# A minibinder against a gammaproteobacterial amidase domain protein

A methionine at the very tip of the target's chain marked one end of this site, followed closely by an arginine and a lysine. The rest was mostly loop, with a short stretch of helix. The target was an N-acetylmuramoyl-L-alanine amidase domain-containing protein from Gammaproteobacteria, possibly one domain of it, and the binder had 88 residues. All structures and binding effects here came from computation, not experiment.

Target sequence: MRLKKMANPDQLFVTASMTRPDHSVTGAELARIHRSQGFSKIAVHYVIERDGTVFDGRGLDEPGCLAARANDRSIQACLVGGVDDALTPTNNFSKQQRMALRRVVRKHGLPVVFDRVCPLQEI

Starting binder: QEVEIGFRVKIPLEKGELLRRMMANRVYEINNHIDNDLIKFSVRIREEKGEGYFDVYVILPLSVFEENKEEILEIVKDLYEVAKEVLR

Folding the sequences together gives this model.
Amino acid sequence: MRLKKMANPDQLFVTASMTRPDHSVTGAELARIHRSQGFSKIAVHYVIERDGTVFDGRGLDEPGCLAARANDRSIQACLVGGVDDALTPTNNFSKQQRMALRRVVRKHGLPVVFDRVCPLQEI
Amino acid sequence: QEVEIGFRVKIPLEKGELLRRMMANRVYEINNHIDNDLIKFSVRIREEKGEGYFDVYVILPLSVFEENKEEILEIVKDLYEVAKEVLR
């Protein structure tokens, strides 16, 4: 039985953690959250932390888990945030996060696809 | 000719939803890595005679199972170990 590898992704999929502003979420904490949800490890290739730090998740040669129907062809980036203190979806990503996302986009040179539930829909 | 391959564990019904959520995500992750659309694992909860059961299974053509038997059975074994860890 052949296992899928990601040799030629054709899009960059952007989603958000949907975590409150007062919840300190690093890439390492997101990995722990994903494991507690049943995944074997972090479900995405990049985490963009509130201060603009880019945390490397899954290796680029394997599929992520958050881009339904496109896991085998998407590089996946997760922005930390996306809700307010009342858990209402809100575009509250920092300037540093938006700059870091632009660097990831430029690095890969792929069309960007936003998760429908992500409050950021353009970059 | 289709066959059903997998395992069943007896569960306390109050643990069923947690086990279902965690195992569903693990099965989804595994299915993402399988390069054969005819091999897709699933989970389900059953109640029979007042007892709770949790199944992990794949339904597939017999020929596809025979061609991939060793790998499918290894996935079943790995998922069984995950289920046991969740139930501890």

Every substitution was in the binder. Each variant was built on, and compared with, the best design so far, called the incumbent.

## Along the binder's first helix

With R26F, Y28L and E71K in place, the binder was predicted to underperform the starting design badly. In helix 1, Arg26 had rested on the target's Ser40, while Tyr28 touched its Cys65 and hydrogen-bonded to its Asn71. Glu71, in helix 2, had lain against the target's Met1. The variant could not be placed reliably, so its contacts were unknown, though leucine could not have reproduced the tyrosine's hydrogen bond.

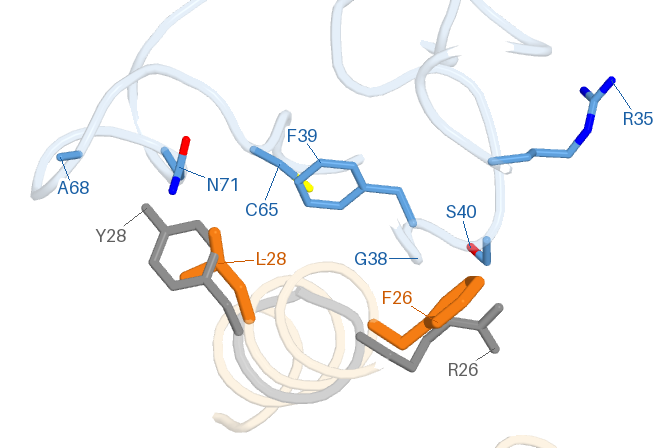
Y28L and R26F laid onto the earlier pose near the target's Ser40, Cys65 and Asn71, with old side chains gray, new ones orange and target residues blue. In every panel, a dashed line is a polar contact in that particular model; a bond that most other predictions lack is treated as absent in the text.

Owing to M22A and E71D together, the modelled complex weakened. Met22 in helix 1 had covered the target's Gly38, whereas alanine only grazed Gln37 and Gly38. Asp71 stayed against the target's Met1 and hydrogen-bonded to its backbone, while the binder's Asn68 lost its own bond there. The binder's Asp35 also reached the target's Leu3. Lost cover over the glycine was a plausible cost, but neither substitution was tested alone.

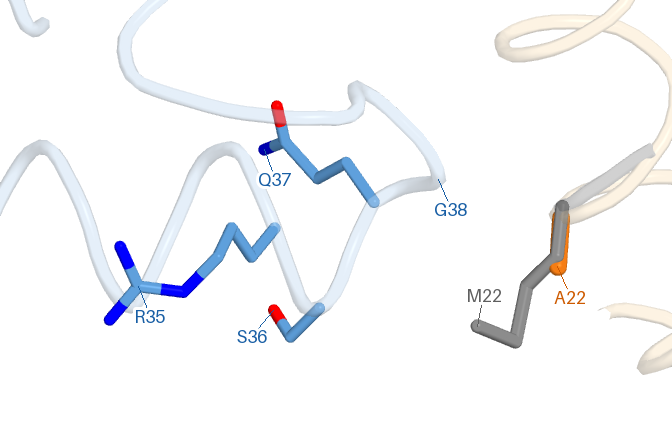
M22A beside the target's Gln37 and Gly38.

With G6S, H33E and Y80K, the binder's predicted hold on the target loosened sharply, and no dependable pose emerged. Gly6 in strand 1 and Tyr80 in helix 2 had made no steady target contact, though they could have mattered to the fold. His33, at the end of helix 1, had paired backbone to backbone with the target's Lys4 and leaned on Pro63. Glutamate may have been a poor substitute for that ring, particularly with the target's Glu62 nearby.

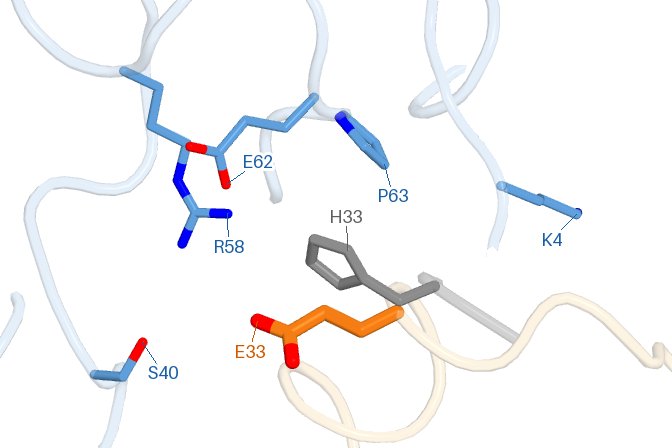
H33E laid onto the earlier pose, with the target's Lys4, Arg58, Glu62 and Pro63.

The next variant carried N25W and E71K, and was computed to bind far more weakly than the incumbent. Asn25 in helix 1 had hydrogen-bonded to the backbone of the target's Gln37 and fitted against Gly38 and Phe39. Tryptophan was perhaps too bulky so close to the target's main chain, while lysine reversed the binder's charge beside Met1. Without a trustworthy pose, neither explanation could be checked.

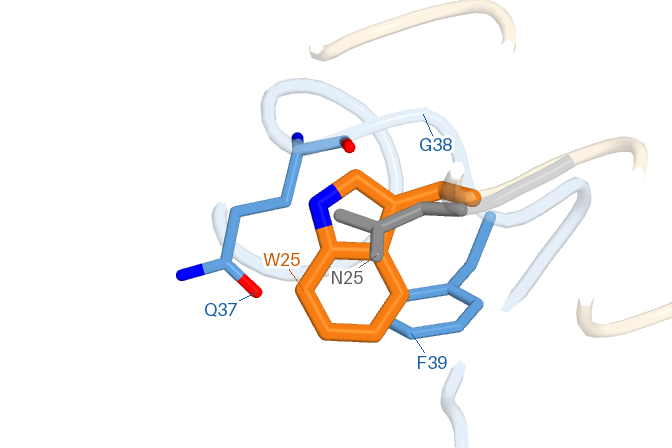
N25W laid onto the earlier pose against the target's Gln37, Gly38 and Phe39.

Consider N25Y with H33D, which greatly worsened predicted binding. The binder adopted a different pose. Tyr25 left the Gln37 patch for the target's Thr19, His23, Val25 and Ile33, hydrogen-bonding to His23, and the binder's Asp33 kept no steady contact. The aromatic ring had found new neighbours, but these apparently did not make up for the original arrangement.

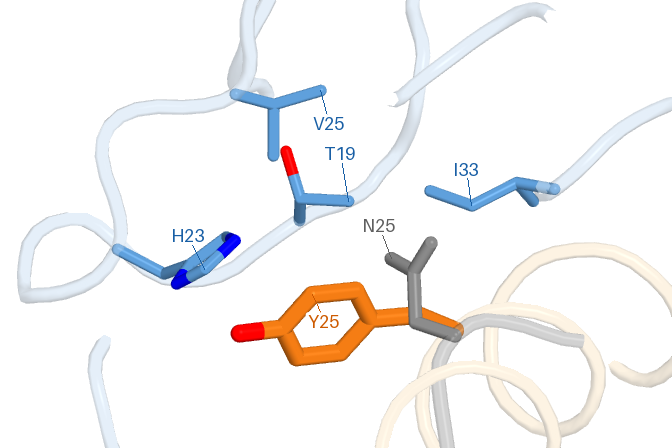
N25Y among the target's Thr19, His23, Val25 and Ile33, with the old binder laid onto the new pose.

The combination of N25L, R26Y and N32E was a large predicted loss for binding, and left the pose uncertain. Leucine was near asparagine in size but could not donate a side-chain hydrogen bond to the target's Gln37 backbone. The other substitutions put a ring where Arg26 had met the target's Ser40 and a charge where Asn32 had met its Asn71. Any of the three could have contributed.

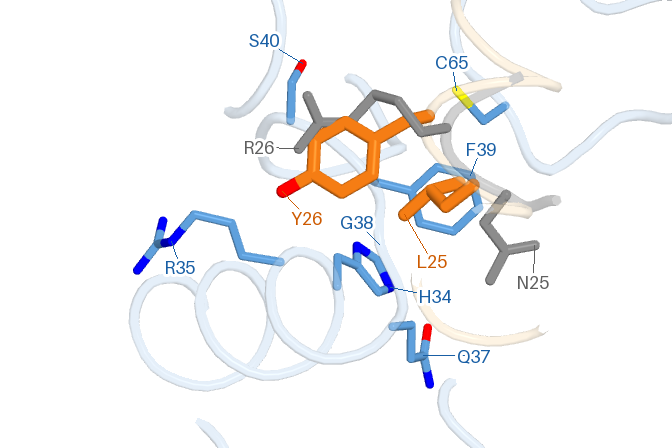
N25L and R26Y laid onto the earlier pose along the target's Gln37, Gly38, Phe39 and Ser40.

## The first helix and the loop that follows it

With H33D, I34K and D35N in place, the binder was expected to fall far short of the incumbent. This stretch had run alongside the target's N-terminus, with His33 paired to Lys4 and Ile34 against Met1. The binder's Asp35 had formed both a backbone pairing and a salt bridge with the target's Arg2. No credible pose was found. Adding a lysine and neutralising the loop's aspartate probably suited this basic segment poorly.

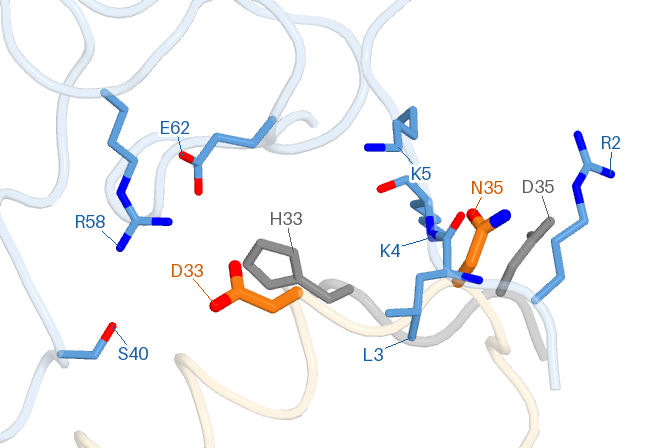
H33D and D35N laid onto the earlier pose beside the target's Arg2, Leu3, Lys4 and Arg58.

Owing to D35Y and E71R, the computed complex weakened severely and had no well-defined arrangement. Tyrosine could not keep the aspartate's salt bridge with the target's Arg2, and arginine brought positive charge near Met1 and the chain's amino terminus. Both removed an acid facing a positive region, a likely reason for the result.

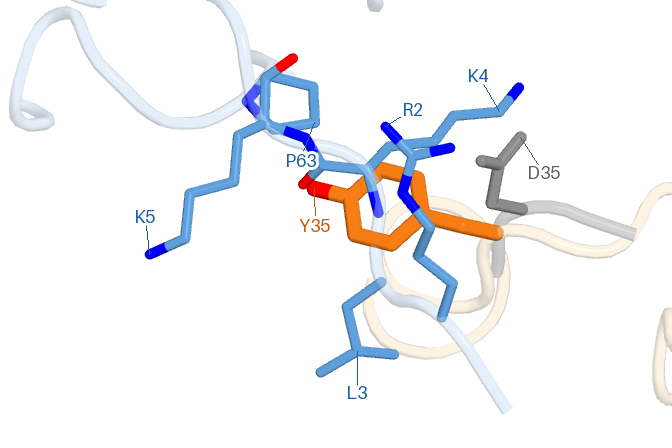
D35Y laid onto the earlier pose near the target's Arg2, Leu3 and Lys4.

With R26K and I34V, the modelled grip on the target loosened greatly, leaving no reliable pose. Both were conservative substitutions. Lysine kept the charge but lacked the flat guanidinium group of the arginine beside the target's Ser40, and valine offered its Met1 one carbon fewer than isoleucine. The earlier contacts did not readily explain so large an effect.

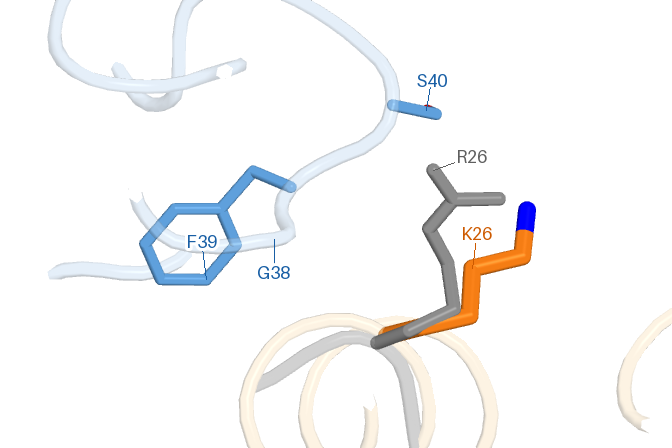
R26K laid onto the earlier pose by the target's Gly38, Phe39 and Ser40.

R21K, N25F and N68H were evaluated together, and this binder was predicted to bind much more weakly than the incumbent. Arg21 in helix 1 had only brushed the target's Gln37, but Asn25 and Asn68 had hydrogen-bonded to the backbones of Gln37 and Met1 respectively. The pose was unresolved. Phenylalanine, like the earlier replacements at position 25, may have lacked the compact polar shape that spot required.

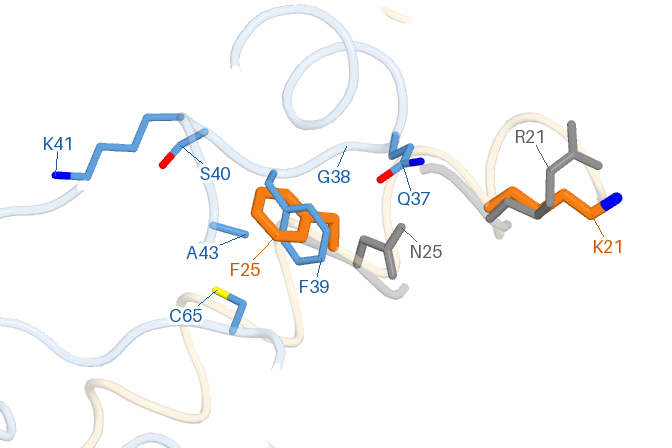
N25F and R21K laid onto the earlier pose near the target's Gln37, Gly38 and Phe39.

H33R with D35G made predicted binding far worse, again without a settled pose. Arginine put a long cation near the target's Lys4 and Arg58, and glycine removed the carboxylate that had met its Arg2. Backbone pairing remained chemically possible, but a more flexible, more positive segment may have been less able to hold it.

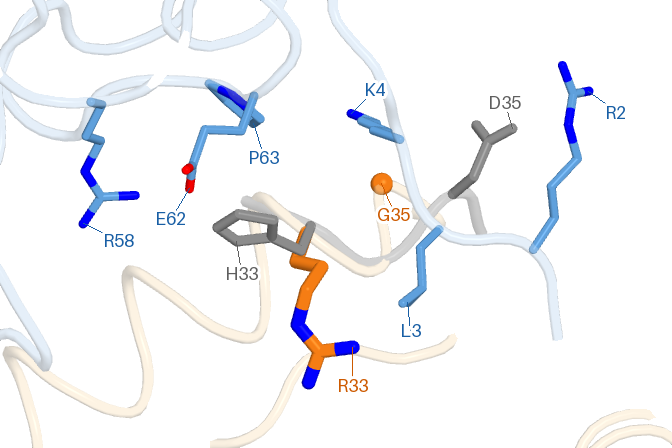
H33R and D35G laid onto the earlier pose, with the target's Arg2, Lys4, Arg58 and Pro63.

Together, R26L, E29G and H33L were a heavy loss for computed binding. Glu29 had sat at the centre of the interface, against the target's Phe39, Ser40 and Cys65. It had hydrogen-bonded to the side chain and backbone of Ser40 and formed a salt bridge with Arg58. Glycine could supply none of those side-chain interactions and tends to destabilise helices. With polar groups also gone from both flanking positions and the pose indeterminate, the cost could not be apportioned.

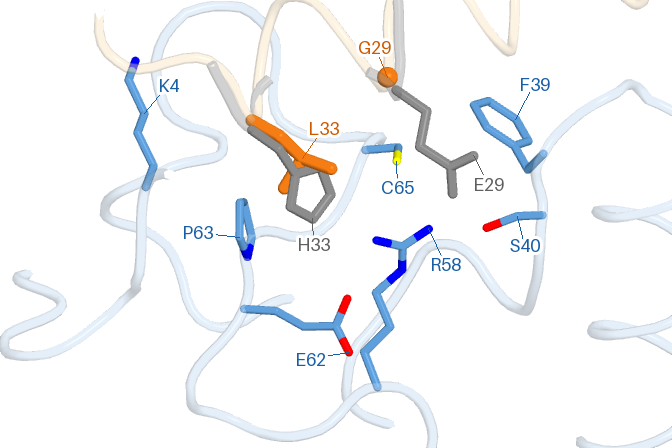
H33L and E29G laid onto the earlier pose around the target's Ser40, Arg58, Pro63 and Cys65.

## The second helix and its surroundings

With E71D and V82L in place, the binder was predicted to outperform the incumbent, and both were carried forward. The shorter Asp71 again took over from Asn68 in bonding to the target's Met1 backbone. Leu82, also in helix 2, lightly touched the target's Gly38, where valine had made no steady contact. The binder's Asn32 and His33 gained hydrogen bonds to the backbones of the target's Gly64 and Pro63 respectively, and Asp35 reached Leu3, suggesting closer seating overall. The result also pointed to M22A as the likelier liability in the earlier E71D variant.

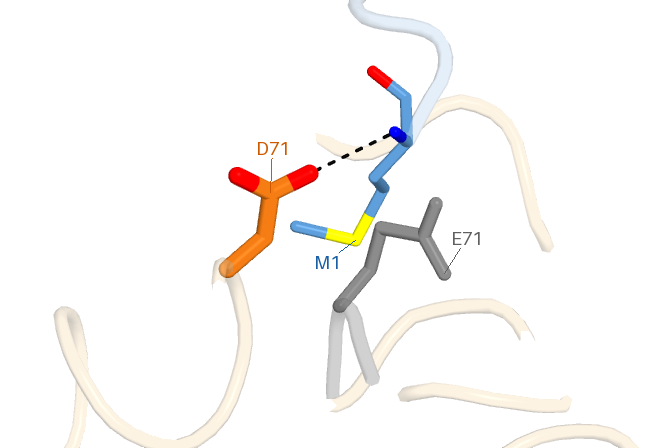
E71D beside the target's Met1.

After Y28M, I39A and L82M, the modelled complex stayed about as stable as before, and the incumbent was kept. Met28 gave up the hydrogen bond to the target's Asn71 but lay against Phe39 as well as Cys65. Ala39, in the binder's loop, lost a faint contact with Met1, while Met82 settled onto Gly38. The binder's Glu29 pressed against Arg58, its Asn32 traded contact with Asn71 for Pro63, and its His33 lost hydrogen bonds to Arg58 and Pro63. Added nonpolar contact may have offset the polar losses.

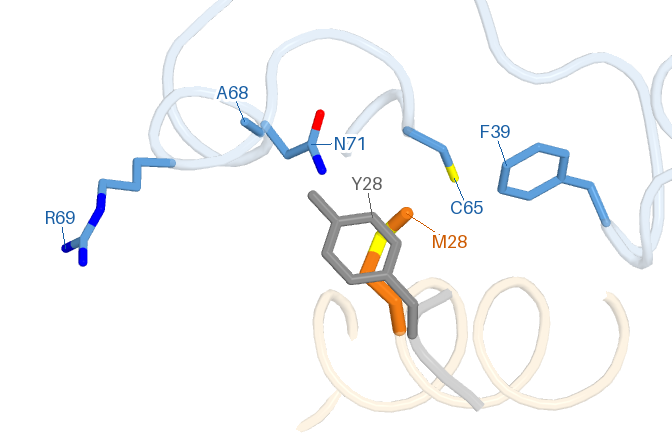
Y28M among the target's Phe39, Cys65 and Asn71.

With I11A, V43L and N68D, the predicted hold on the target tightened, and this variant became the incumbent. Positions 11 and 43, in the binder's strands, had no steady target contact before or after. Asp68 lay against the target's Met1 just as asparagine had. The contacts therefore did not explain the gain, which could have come from extra negative charge near the basic N-terminus or from adjustments within the binder's fold.

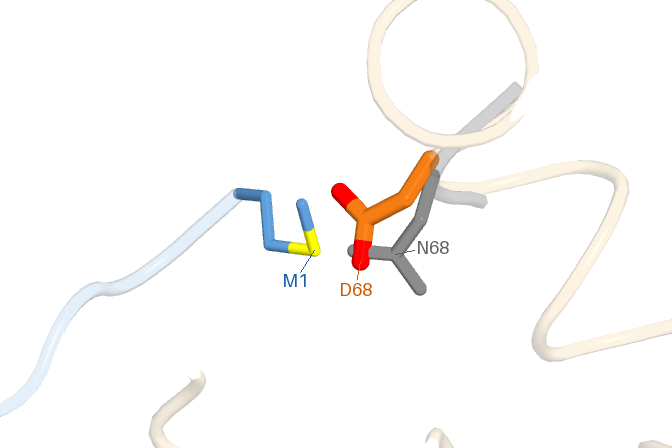
N68D next to the target's Met1.

## The face toward the target's Ser40, Pro63 and Cys65

R26H and H33L were evaluated on this incumbent, and the binder was computed to bind far more weakly. His26 kept a hydrogen bond that Arg26 by now made to the target's Gly38 backbone, but lost contact with Ser40. Leu33 retained the Lys4 backbone pairing and Pro63 contact, but not the histidine's hydrogen bonds to Arg58 and Pro63. Those bonds had lapsed in the Y28M variant at no evident net cost, so their loss alone was an incomplete explanation.

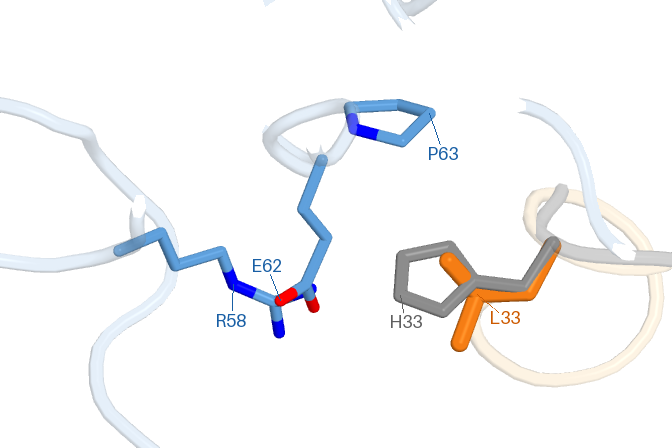
H33L near the target's Arg58, Glu62 and Pro63.

Next came H33D with D68N, which worsened predicted binding considerably. Asp33 kept only the backbone pairing with the target's Lys4, losing all hold on Pro63 and forming no salt bridge with Arg58. Asn68 still touched Met1, though without the acid's charge. Across the variants at position 33, histidine's combination of a flat ring and polar atoms seemed hard to replace.

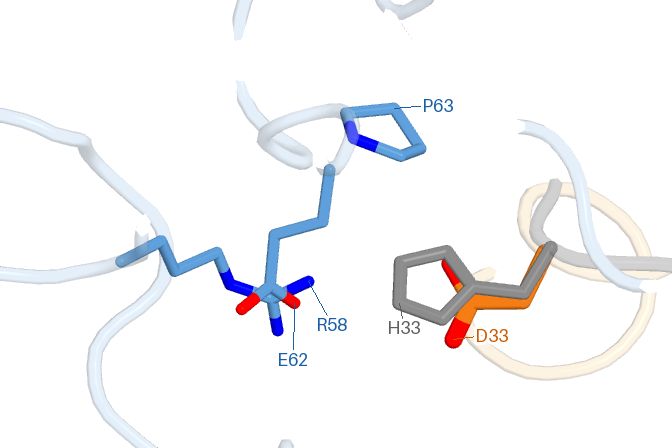
H33D near the target's Arg58, Glu62 and Pro63.

Y28F with D68V was a large loss for predicted binding. Without the hydroxyl, Phe28 could not hydrogen-bond to the target's Asn71 and only skimmed it and Cys65. Val68 remained against Met1 but carried no charge, and the binder's Met22 lost contact with the target's Gln37. The earlier Met28 had also lacked the hydrogen bond but had kept close nonpolar contact, so losing both may have mattered here, as may losing the acid.

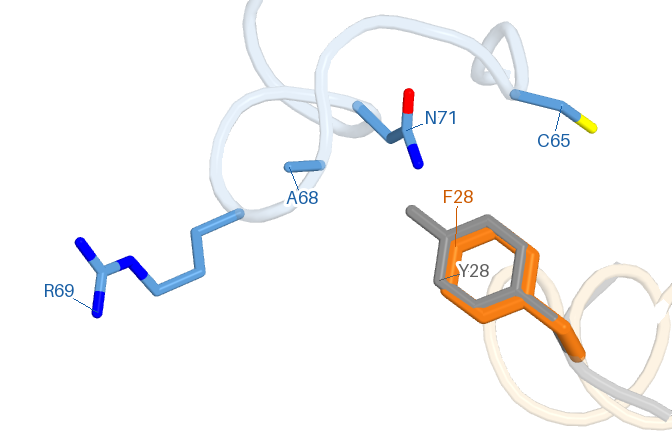
Y28F near the target's Cys65, Ala68 and Asn71.

## What the predictions favored

The best design carried I11A, V43L, N68D, E71D and V82L. It was predicted to bind far better than the starting design, with a confidently modelled interface.

Final binder: QEVEIGFRVKAPLEKGELLRRMMANRVYEINNHIDNDLIKFSLRIREEKGEGYFDVYVILPLSVFEEDKEDILEIVKDLYELAKEVLR

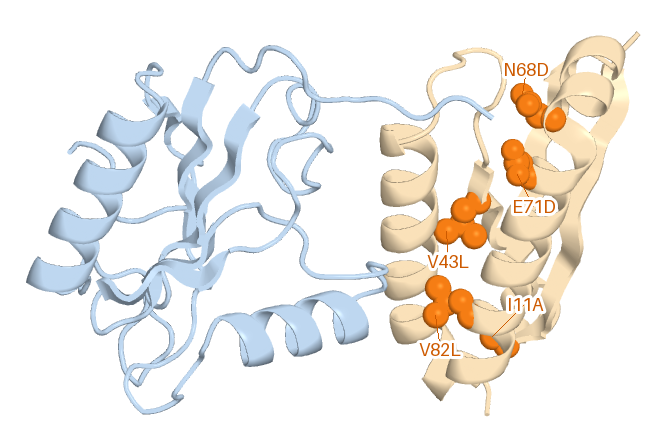
The whole final complex, with the target pale blue, the binder pale orange and side chains that differ from the start as orange spheres.

Because substitutions always came in groups, preferences at single positions remained inferences. Along helix 1, the predictions favored a long nonpolar Met22 over the target's Ser36 to Gly38, and a compact Asn25 and an extended Arg26 bonding to the backbones of Gln37 and Gly38. Glu29 supplied the central acid for the target's Ser40 and Arg58. Position 28 seemed to need firm contact with Cys65, from tyrosine or possibly methionine. Asn32 bonded to the target's Gly64 backbone, and His33 linked Lys4, Arg58 and Pro63.

At the target's N-terminus, the favored binder had Asp35 paired with the Arg2 backbone, and surrounded Met1 with nonpolar Ile34 and Ile75 and the short acids Asp68 and Asp71. On this evidence, the changes to avoid were aromatic or greasy residues at binder position 25, any of the tested replacements for Arg26 or His33, trimming Met22 or Glu29, removing the acid at 35 or 68, and positive charge at 34 or 71.